The starting design was a 93-residue minibinder that set its strands and helices against a DUF6557 family protein from Desulfovirgula thermocuniculi. All structures and outcomes here were computed, and none was measured in a lab.

Target sequence: MLTVQELFHAVRWEEVEAVLLERYGDEAGDLSGLREAFHFIRNCELEPNPEGWVIEIDSWFDEEEGKVVWDVHARKPGDEQVYGMGLSLLDEWAGHFVSEKALAAFSPAEAAAHILWEAIWWGCSNEAILARRRELEEMVEELERNPDVGVPTEEVFRELGVE

Starting binder: GVELNHYKLPARNEWIVFSPAPDGPPIVFIVKGETEGELTKEEALFILETARAQAEDMIADAESDELRARLEAVLAEIERNIARLRRAIEADQ

A model of the two together, with the target as the first chain:
């Protein structure tokens, strides 16, 4: 079974971006937040998933919207209830498995795009990403103003005894 | 050459690897992971290997030749330091 992180390693951002633009074009706007989330998911240290949580992707035609819509949710094996992704942090998600049904129904790029879009759209993960992005931006500004807060690699290596 | 600096984020389980620039924002890599006290060689290696992966992604996504070239120089420095750490770890065994 693939984890979300493994799925995101199987695709390039450009492939996911193309799906986002094709499927959500009028709403897609500035994709910079989704690009940052994509890279975060690929590179984060995983939270453990001992309960075996699985990400499922459903779709249906929404008659009021006149289009296909997608829903992404989490399910614990053996539990009939599903849970919204908006309460999860991205590093928890990254360790969830992607359902076999989703992998059969969608290309890797499609599955990754739907997972990113749905989580951001529901707000809790989006809010966490945006808050984290602001924290990182403030830190980058501080590092630009005061780079001396960092320890040069040579000094770290000296303390470790690395030549 | 390219400078690489390390910074432990206070009150967080994160490390920053960054490369300062004289006239603009640094290139920054974020590494999530708990460390206690002083780094071990293995922890330092994990931090740099994670930064390498992020640098590779940033190179693939770079929108200008100037940014890409800067990122490639940073990646080369990361790789040089990874090799140094791997040799040191091997020597300990």
């Amino acid at each position: 079974m693939l984890t979300v992180q493994e799925l995101f390693h199987a695709v390039r951002w450009e492939e996911v971006e193309a799906v986002l633009l094709e499927r959500y074009g009028d709403e897609a706007g500035d994709l910079s937040g989704l690009r940052e989330a994509f890279h975060f998911i690929r590179n984060c240290e995983l939270e453990p998933n001992p309960e075996g949580w699985v990400i499922e992707i459903d779709s249906w035609f929404d008659e009021e919207e006149g289009k296909v819509v997608w829903d992404v949710h989490a399910r614990k094996p053996g539990d009939e209830q599903v849970y919204g992704m908006g309460l999860s942090l991205l590093d928890e998600w990254a360790g969830h498995f992607v359902s076999e049904k989703a992998l059969a129904a969608f290309s890797p790029a499609e599955a990754a795009a739907h997972i990113l879009w749905e989580a951001i759209w529901w707000g809790c993960s989006n809010e966490a990403i945006l808050a984290r992005r602001r924290e990182l931006e403030e830190m980058v500004e501080e590092l630009e103003r005061n780079p001396d807060v960092g320890v040069p690699t040579e000094e770290v290596f000296r303390e470790l005894g690395v030549e | 050459g390219v400078e690489l600096n390390h910074y432990k984020l206070p009150a967080r389980n994160e490390w920053i690897v960054f490369s300062p620039a004289p006239d603009g924002p640094p290139i920054v890599f974020i590494v999530k992971g708990e460390t206690e006290g002083e780094l071990t060689k293995e922890e330092a290696l994990f931090i740099l290997e994670t930064a390498r992966a992020q640098a590779e992604d940033m190179i693939a996504d770079a929108e200008s030749d100037e940014l890409r070239a800067r990122l490639e120089a940073v990646l080369a420095e990361i790789e040089r330091n990874i090799a140094r750490l791997r040799r040191a770890i091997e020597a300990d065994q």

The binder's first strand ran alongside the target's Gly150 to Thr153. Its other strands covered a greasy helical face formed by the target's Leu136, Met139, Val140 and Leu143, and its helices met the target's Phe157, Leu160 and Val162. Each variant was built on the best design so far, the reference. Below, mutated residues are the binder's, and the partners they touch are the target's.

The first mutation was His6→Phe. The histidine shared a backbone hydrogen bond with Val151, hydrogen-bonded to Thr153 and lay against Thr153 and Val156. The predicted result was improved binding, and this variant became the reference. Phe6 gave up the Thr153 hydrogen bond but kept the rest, while the binder shifted and brought its Lys32 onto the target's Trp121. A nonpolar ring probably suited the methyl groups of Thr153 and Val156 better than a polar one.

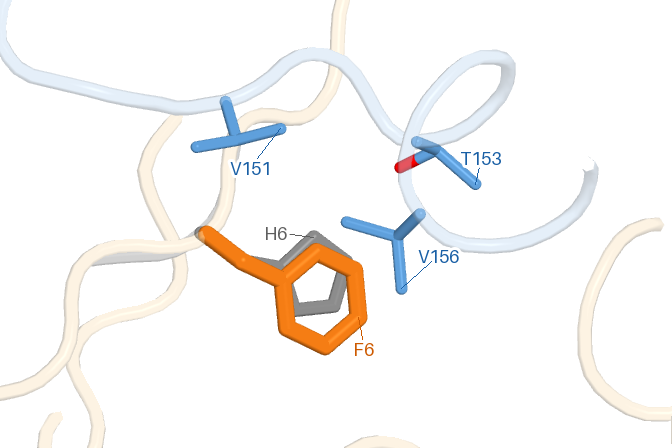
His6→Phe beside the target's Val151, Thr153 and Val156, with the old side chain gray, the new one orange and target residues blue. Only one of the repeated predictions is pictured each time, with dashes for its possible hydrogen bonds; the text goes by what most predictions agree on, which may be fewer bonds.

Next came Thr40→Tyr, Glu42→Tyr, Phe46→Leu and Leu85→Phe. Thr40 grazed Leu160, Glu42 had no stable partner, Phe46 brushed Asp62, and Leu85 rested on Phe157. This variant was predicted to bind far worse, and it could not be placed reliably on the target. A larger ring may have crowded Phe157, but no single mutation could be blamed.

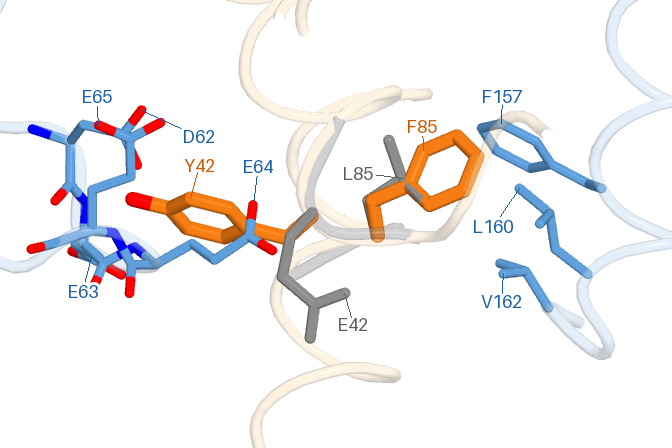
Leu85→Phe and Glu42→Tyr overlaid on the reference pose, near the target's Asp62 to Glu65, Phe157 and Leu160.

Asn5→Tyr was paired with Lys32→Arg. Asn5 lay along Gly150, Val151 and Pro152, and Lys32 leaned on Trp121. The modeled complex suggested essentially unchanged binding, so the reference stood. The binder moved, with Tyr5 covering the same stretch as the asparagine and Arg32 finding no lasting partner.

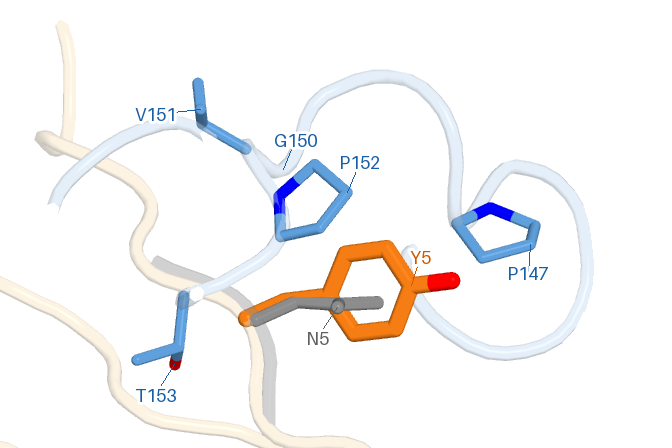
Asn5→Tyr beside the target's Gly150, Val151 and Pro152.

Another variant combined Tyr7→Phe, Phe18→Ser, Met58→Trp and Leu67→Tyr. Tyr7 touched Val149, and Phe18 sat against Leu143, Pro147 and Gly150. Met58 met Arg75, Val82 and Gly84, and Leu67 met Glu80. When these mutations were modeled, the complex was destabilized. In the altered pose Phe7 only skimmed Gly150, Ser18 hardly reached Leu143, and Trp58 and Tyr67 held no contacts. Packing thinned at every site, so the missing ring at 18 was only one plausible cause.

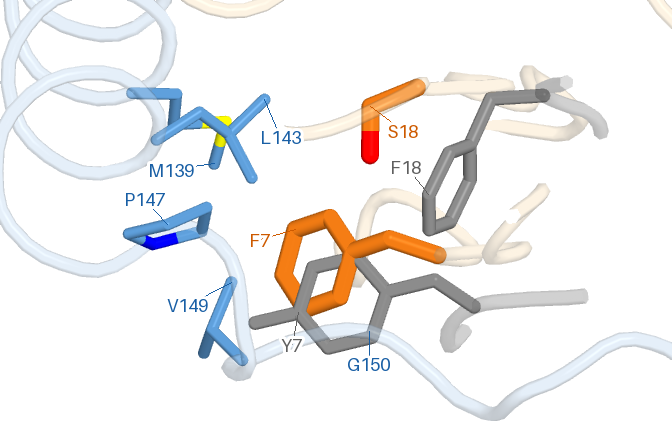
Tyr7→Phe and Phe18→Ser near the target's Leu143, Pro147, Val149 and Gly150.

Phe18→Tyr then added just a hydroxyl to the ring lying on Leu143, Pro147 and Gly150. The predicted result was no real change in binding, and it was not kept. Tyr18 preserved the packing and hydrogen-bonded to the backbone of Pro147 and Gly150. Those bonds may only have repaid the cost of taking the hydroxyl out of water.

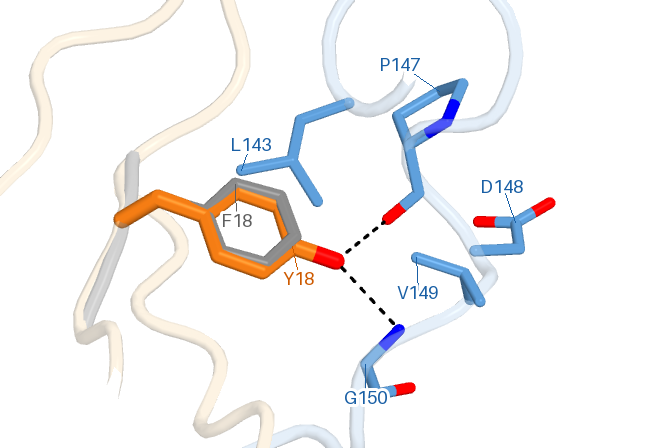
Phe18→Tyr against the target's Leu143, Pro147 and Gly150.

Pro25→Met and Glu63→His changed two loop residues, which touched Glu144 and Gly78 respectively. This variant was expected to bind worse. Met25 reached Val140 and Glu141, but His63 had no partner, and the binder slid so that its Leu9 left Met139 and its Lys32 left Trp121. Removing the proline may have relaxed a loop that helped set the pose.

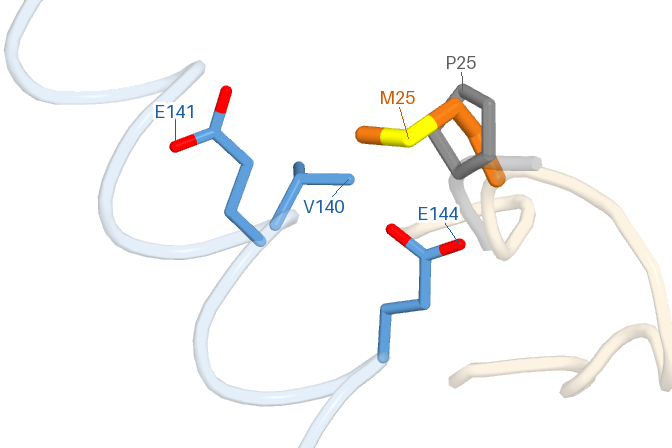
Pro25→Met near the target's Val140, Glu141 and Glu144.

Asn5→Tyr was then tried alone, at the position lying along Gly150 to Pro152. The model suggested binding much like that of the reference, which stayed in place. Despite some movement of the binder, the ring touched the same residues, so its extra bulk apparently bought little.

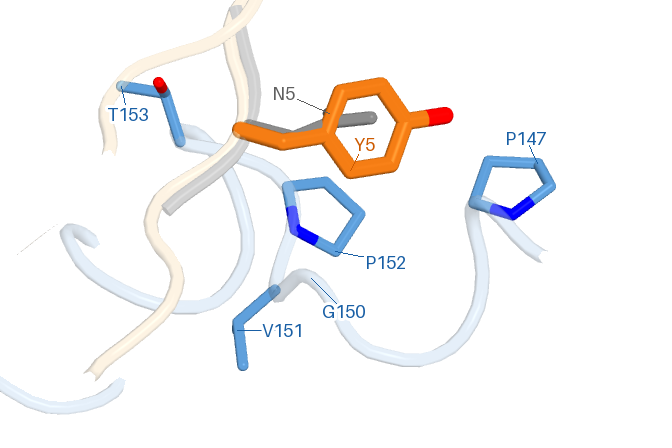
Asn5→Tyr on its own, alongside the target's Gly150 to Pro152.

The following variant carried Glu14→Asp, Asp61→Glu, Leu67→Phe and Leu85→Gln. Glu14 formed a salt bridge with Arg132, Asp61 lay against Arg75, Leu67 against Glu80, and Leu85 against Phe157. In the model the complex was severely destabilized, with no trustworthy arrangement left to inspect. A shorter acid might have fallen short of Arg132, and glutamine would be a poor partner for an aromatic ring, but neither idea was tested separately.

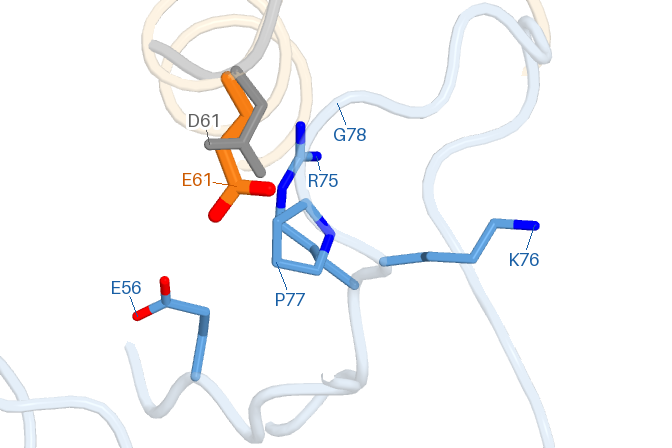
Asp61→Glu overlaid on the reference pose, near the target's Glu56, Arg75 and Pro77.

Ile27→Trp came with Lys32→Ile. Ile27 made glancing contact with Val82, while Lys32 lay on Trp121. The predicted result was a loss of binding. The binder repositioned, leaving Trp27 without a partner and Ile32 just brushing Arg132. A short, branched side chain probably could not stretch across Trp121 as lysine had, though the tryptophan at 27 may also have contributed.

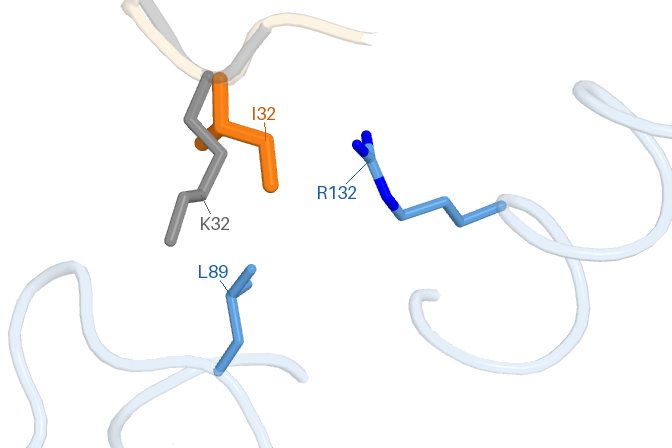
Lys32→Ile near the target's Leu89 and Arg132.

Ile27→Val, Val28→Asp, Glu43→His and Met58→Leu were made together. Ile27 skimmed Val82, Val28 sat on Val140, Glu43 touched nothing consistently, and Met58 met Arg75, Val82 and Gly84. This variant was predicted to bind much worse, and its docking was too uncertain to read. Asp28 was the likeliest suspect, since a charge is costly to bury against a valine.

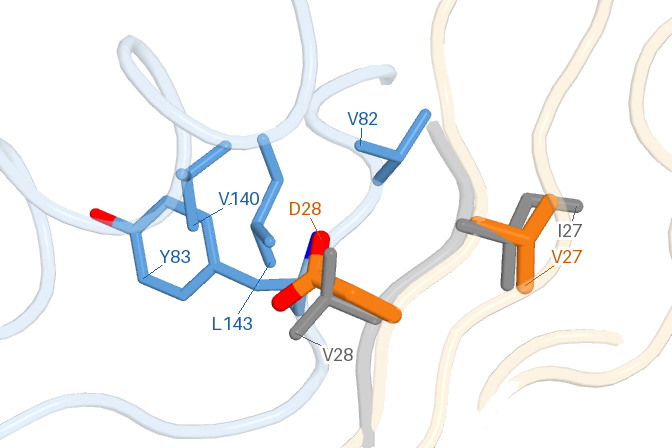
Val28→Asp and Ile27→Val overlaid on the reference pose, near the target's Val82, Tyr83, Val140 and Leu143.

Asn5→Tyr returned with Phe46→Arg. Asn5 still lay along Gly150 to Pro152, and Phe46 only grazed Asp62. The modeled complex suggested tighter binding, and both mutations entered the reference. Tyr5 kept the same neighbors, and Arg46 had no persistent partner, so the contacts did not explain the gain. Since Tyr5 alone had been neutral, Arg46 or the combination seemed responsible, perhaps through longer-range attraction to this acidic target.

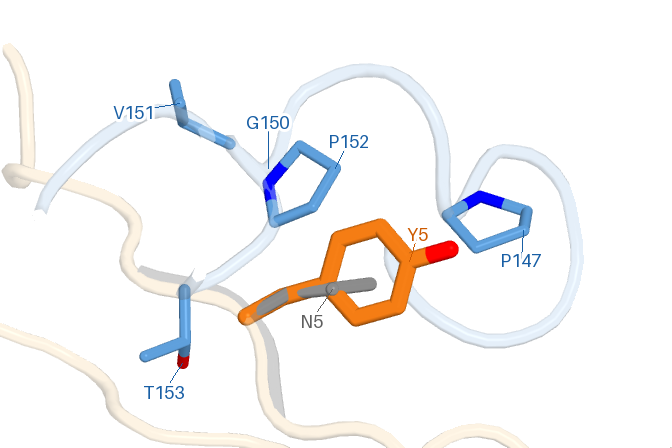
Asn5→Tyr, here in the variant with Phe46→Arg, beside the target's Gly150, Val151 and Pro152.

Ser19→Ala altered a strand residue with no regular contact with the target. When it was modeled, the complex was essentially unaffected, and the serine stayed. The alanine made no contact either.

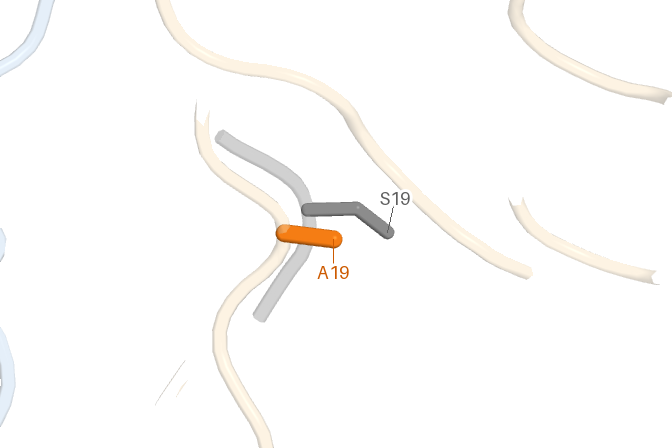
Ser19→Ala, with no target residue near enough to be drawn.

Phe18→Arg and Ile30→Arg replaced the ring on Leu143, Pro147 and Gly150 and the isoleucine on Leu136 and Met139. The predicted result was a large loss of binding, with no dependable pose. Both mutations put charge against the hydrophobic face, which probably could not compensate for the water the arginines would have to shed.

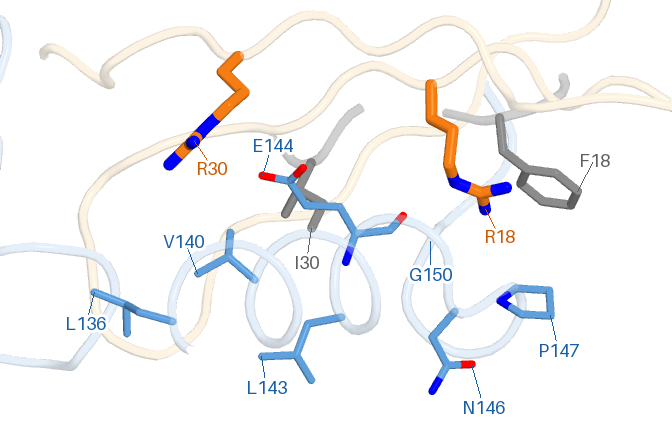
Phe18→Arg and Ile30→Arg near the target's Leu136, Val140, Leu143 and Pro147.

Tyr7→Lys, Phe18→Tyr, Lys32→Arg and Gln54→Asn followed. In the current reference, Tyr7 touched Leu143 and Val149, Phe18 held its usual site, Lys32 had no stable partner, and Gln54 brushed Asn43. This variant was predicted to bind far better and became the reference.

Lys7 lay on Met139 and Val149, and Tyr18 again bonded to the backbone of Pro147 and Gly150. Arg32 rested on Trp121 and formed a salt bridge with Glu118, while Asn54 hydrogen-bonded to His73 and touched Val82. The binder had resettled so that its third strand joined a target strand, with Val28 making a backbone hydrogen bond to Val82, Phe29 covering that valine and Ile30 meeting Tyr83. Tyr18 and Arg32 had each appeared earlier without benefit, so the gain probably depended on the combination and its new pose.

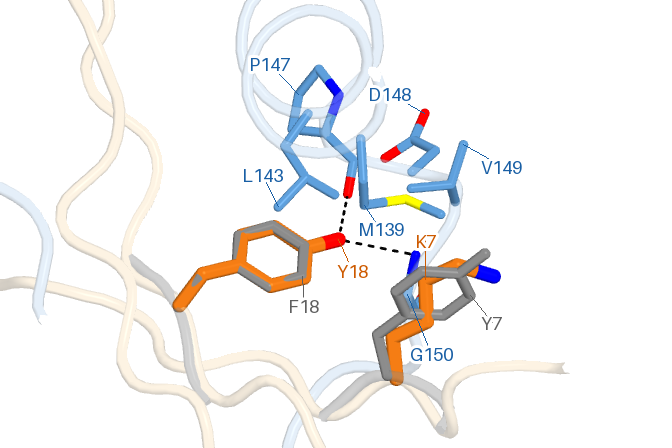
Phe18→Tyr and Tyr7→Lys against the target's Met139, Leu143, Pro147, Val149 and Gly150.

Arg32→Ala then removed the side chain that paired with Glu118 and lay on Trp121. The model suggested much looser binding, and the arginine was retained. Ala32 ended up at Asn43 and Cys44, and the binder's Val28 and Phe29 came away from Val82. As the only mutation, it implied that Arg32 helped hold the pose in which the strands paired.

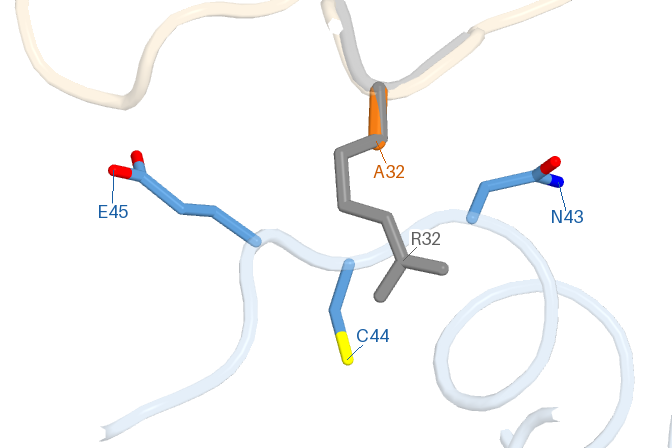
Arg32→Ala beside the target's Asn43, Cys44 and Glu45.

The best design therefore carried Asn5→Tyr, His6→Phe, Tyr7→Lys, Phe18→Tyr, Lys32→Arg, Phe46→Arg and Gln54→Asn. It was predicted to bind far better than the start, with a confidently modeled interface.

Final binder: GVELYFKKLPARNEWIVYSPAPDGPPIVFIVRGETEGELTKEEALRILETARANAEDMIADAESDELRARLEAVLAEIERNIARLRRAIEADQ

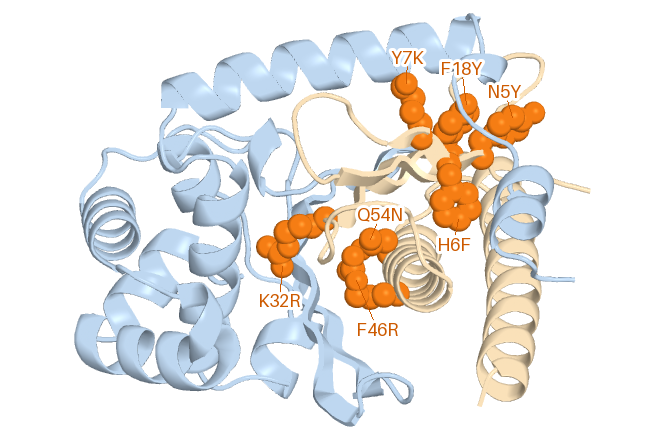
The final complex, with the target pale blue, the binder pale orange and the mutated side chains as orange spheres.

The predictions favored a binder that made backbone hydrogen bonds at two places on the target, Val151 to Thr153 and Val82. Among binder side chains, the clearest preferences were for phenylalanine at 6, against Thr153 and Val156, and for arginine at 32, where the best pose let it reach both Glu118 and Trp121. Evidence from combined mutations also supported an aromatic ring at 18 over Leu143 and Pro147, aliphatic residues at 28 and 30, leucine at 85 on Phe157, and glutamate at 14 opposite Arg132. Lys7, Arg46 and Asn54 belonged to favorable combinations but were never tested alone. The changes to avoid, by these predictions, were shortening residue 32, shrinking the ring at 18, and placing charge at 18, 28 or 30 against the target's hydrophobic surface.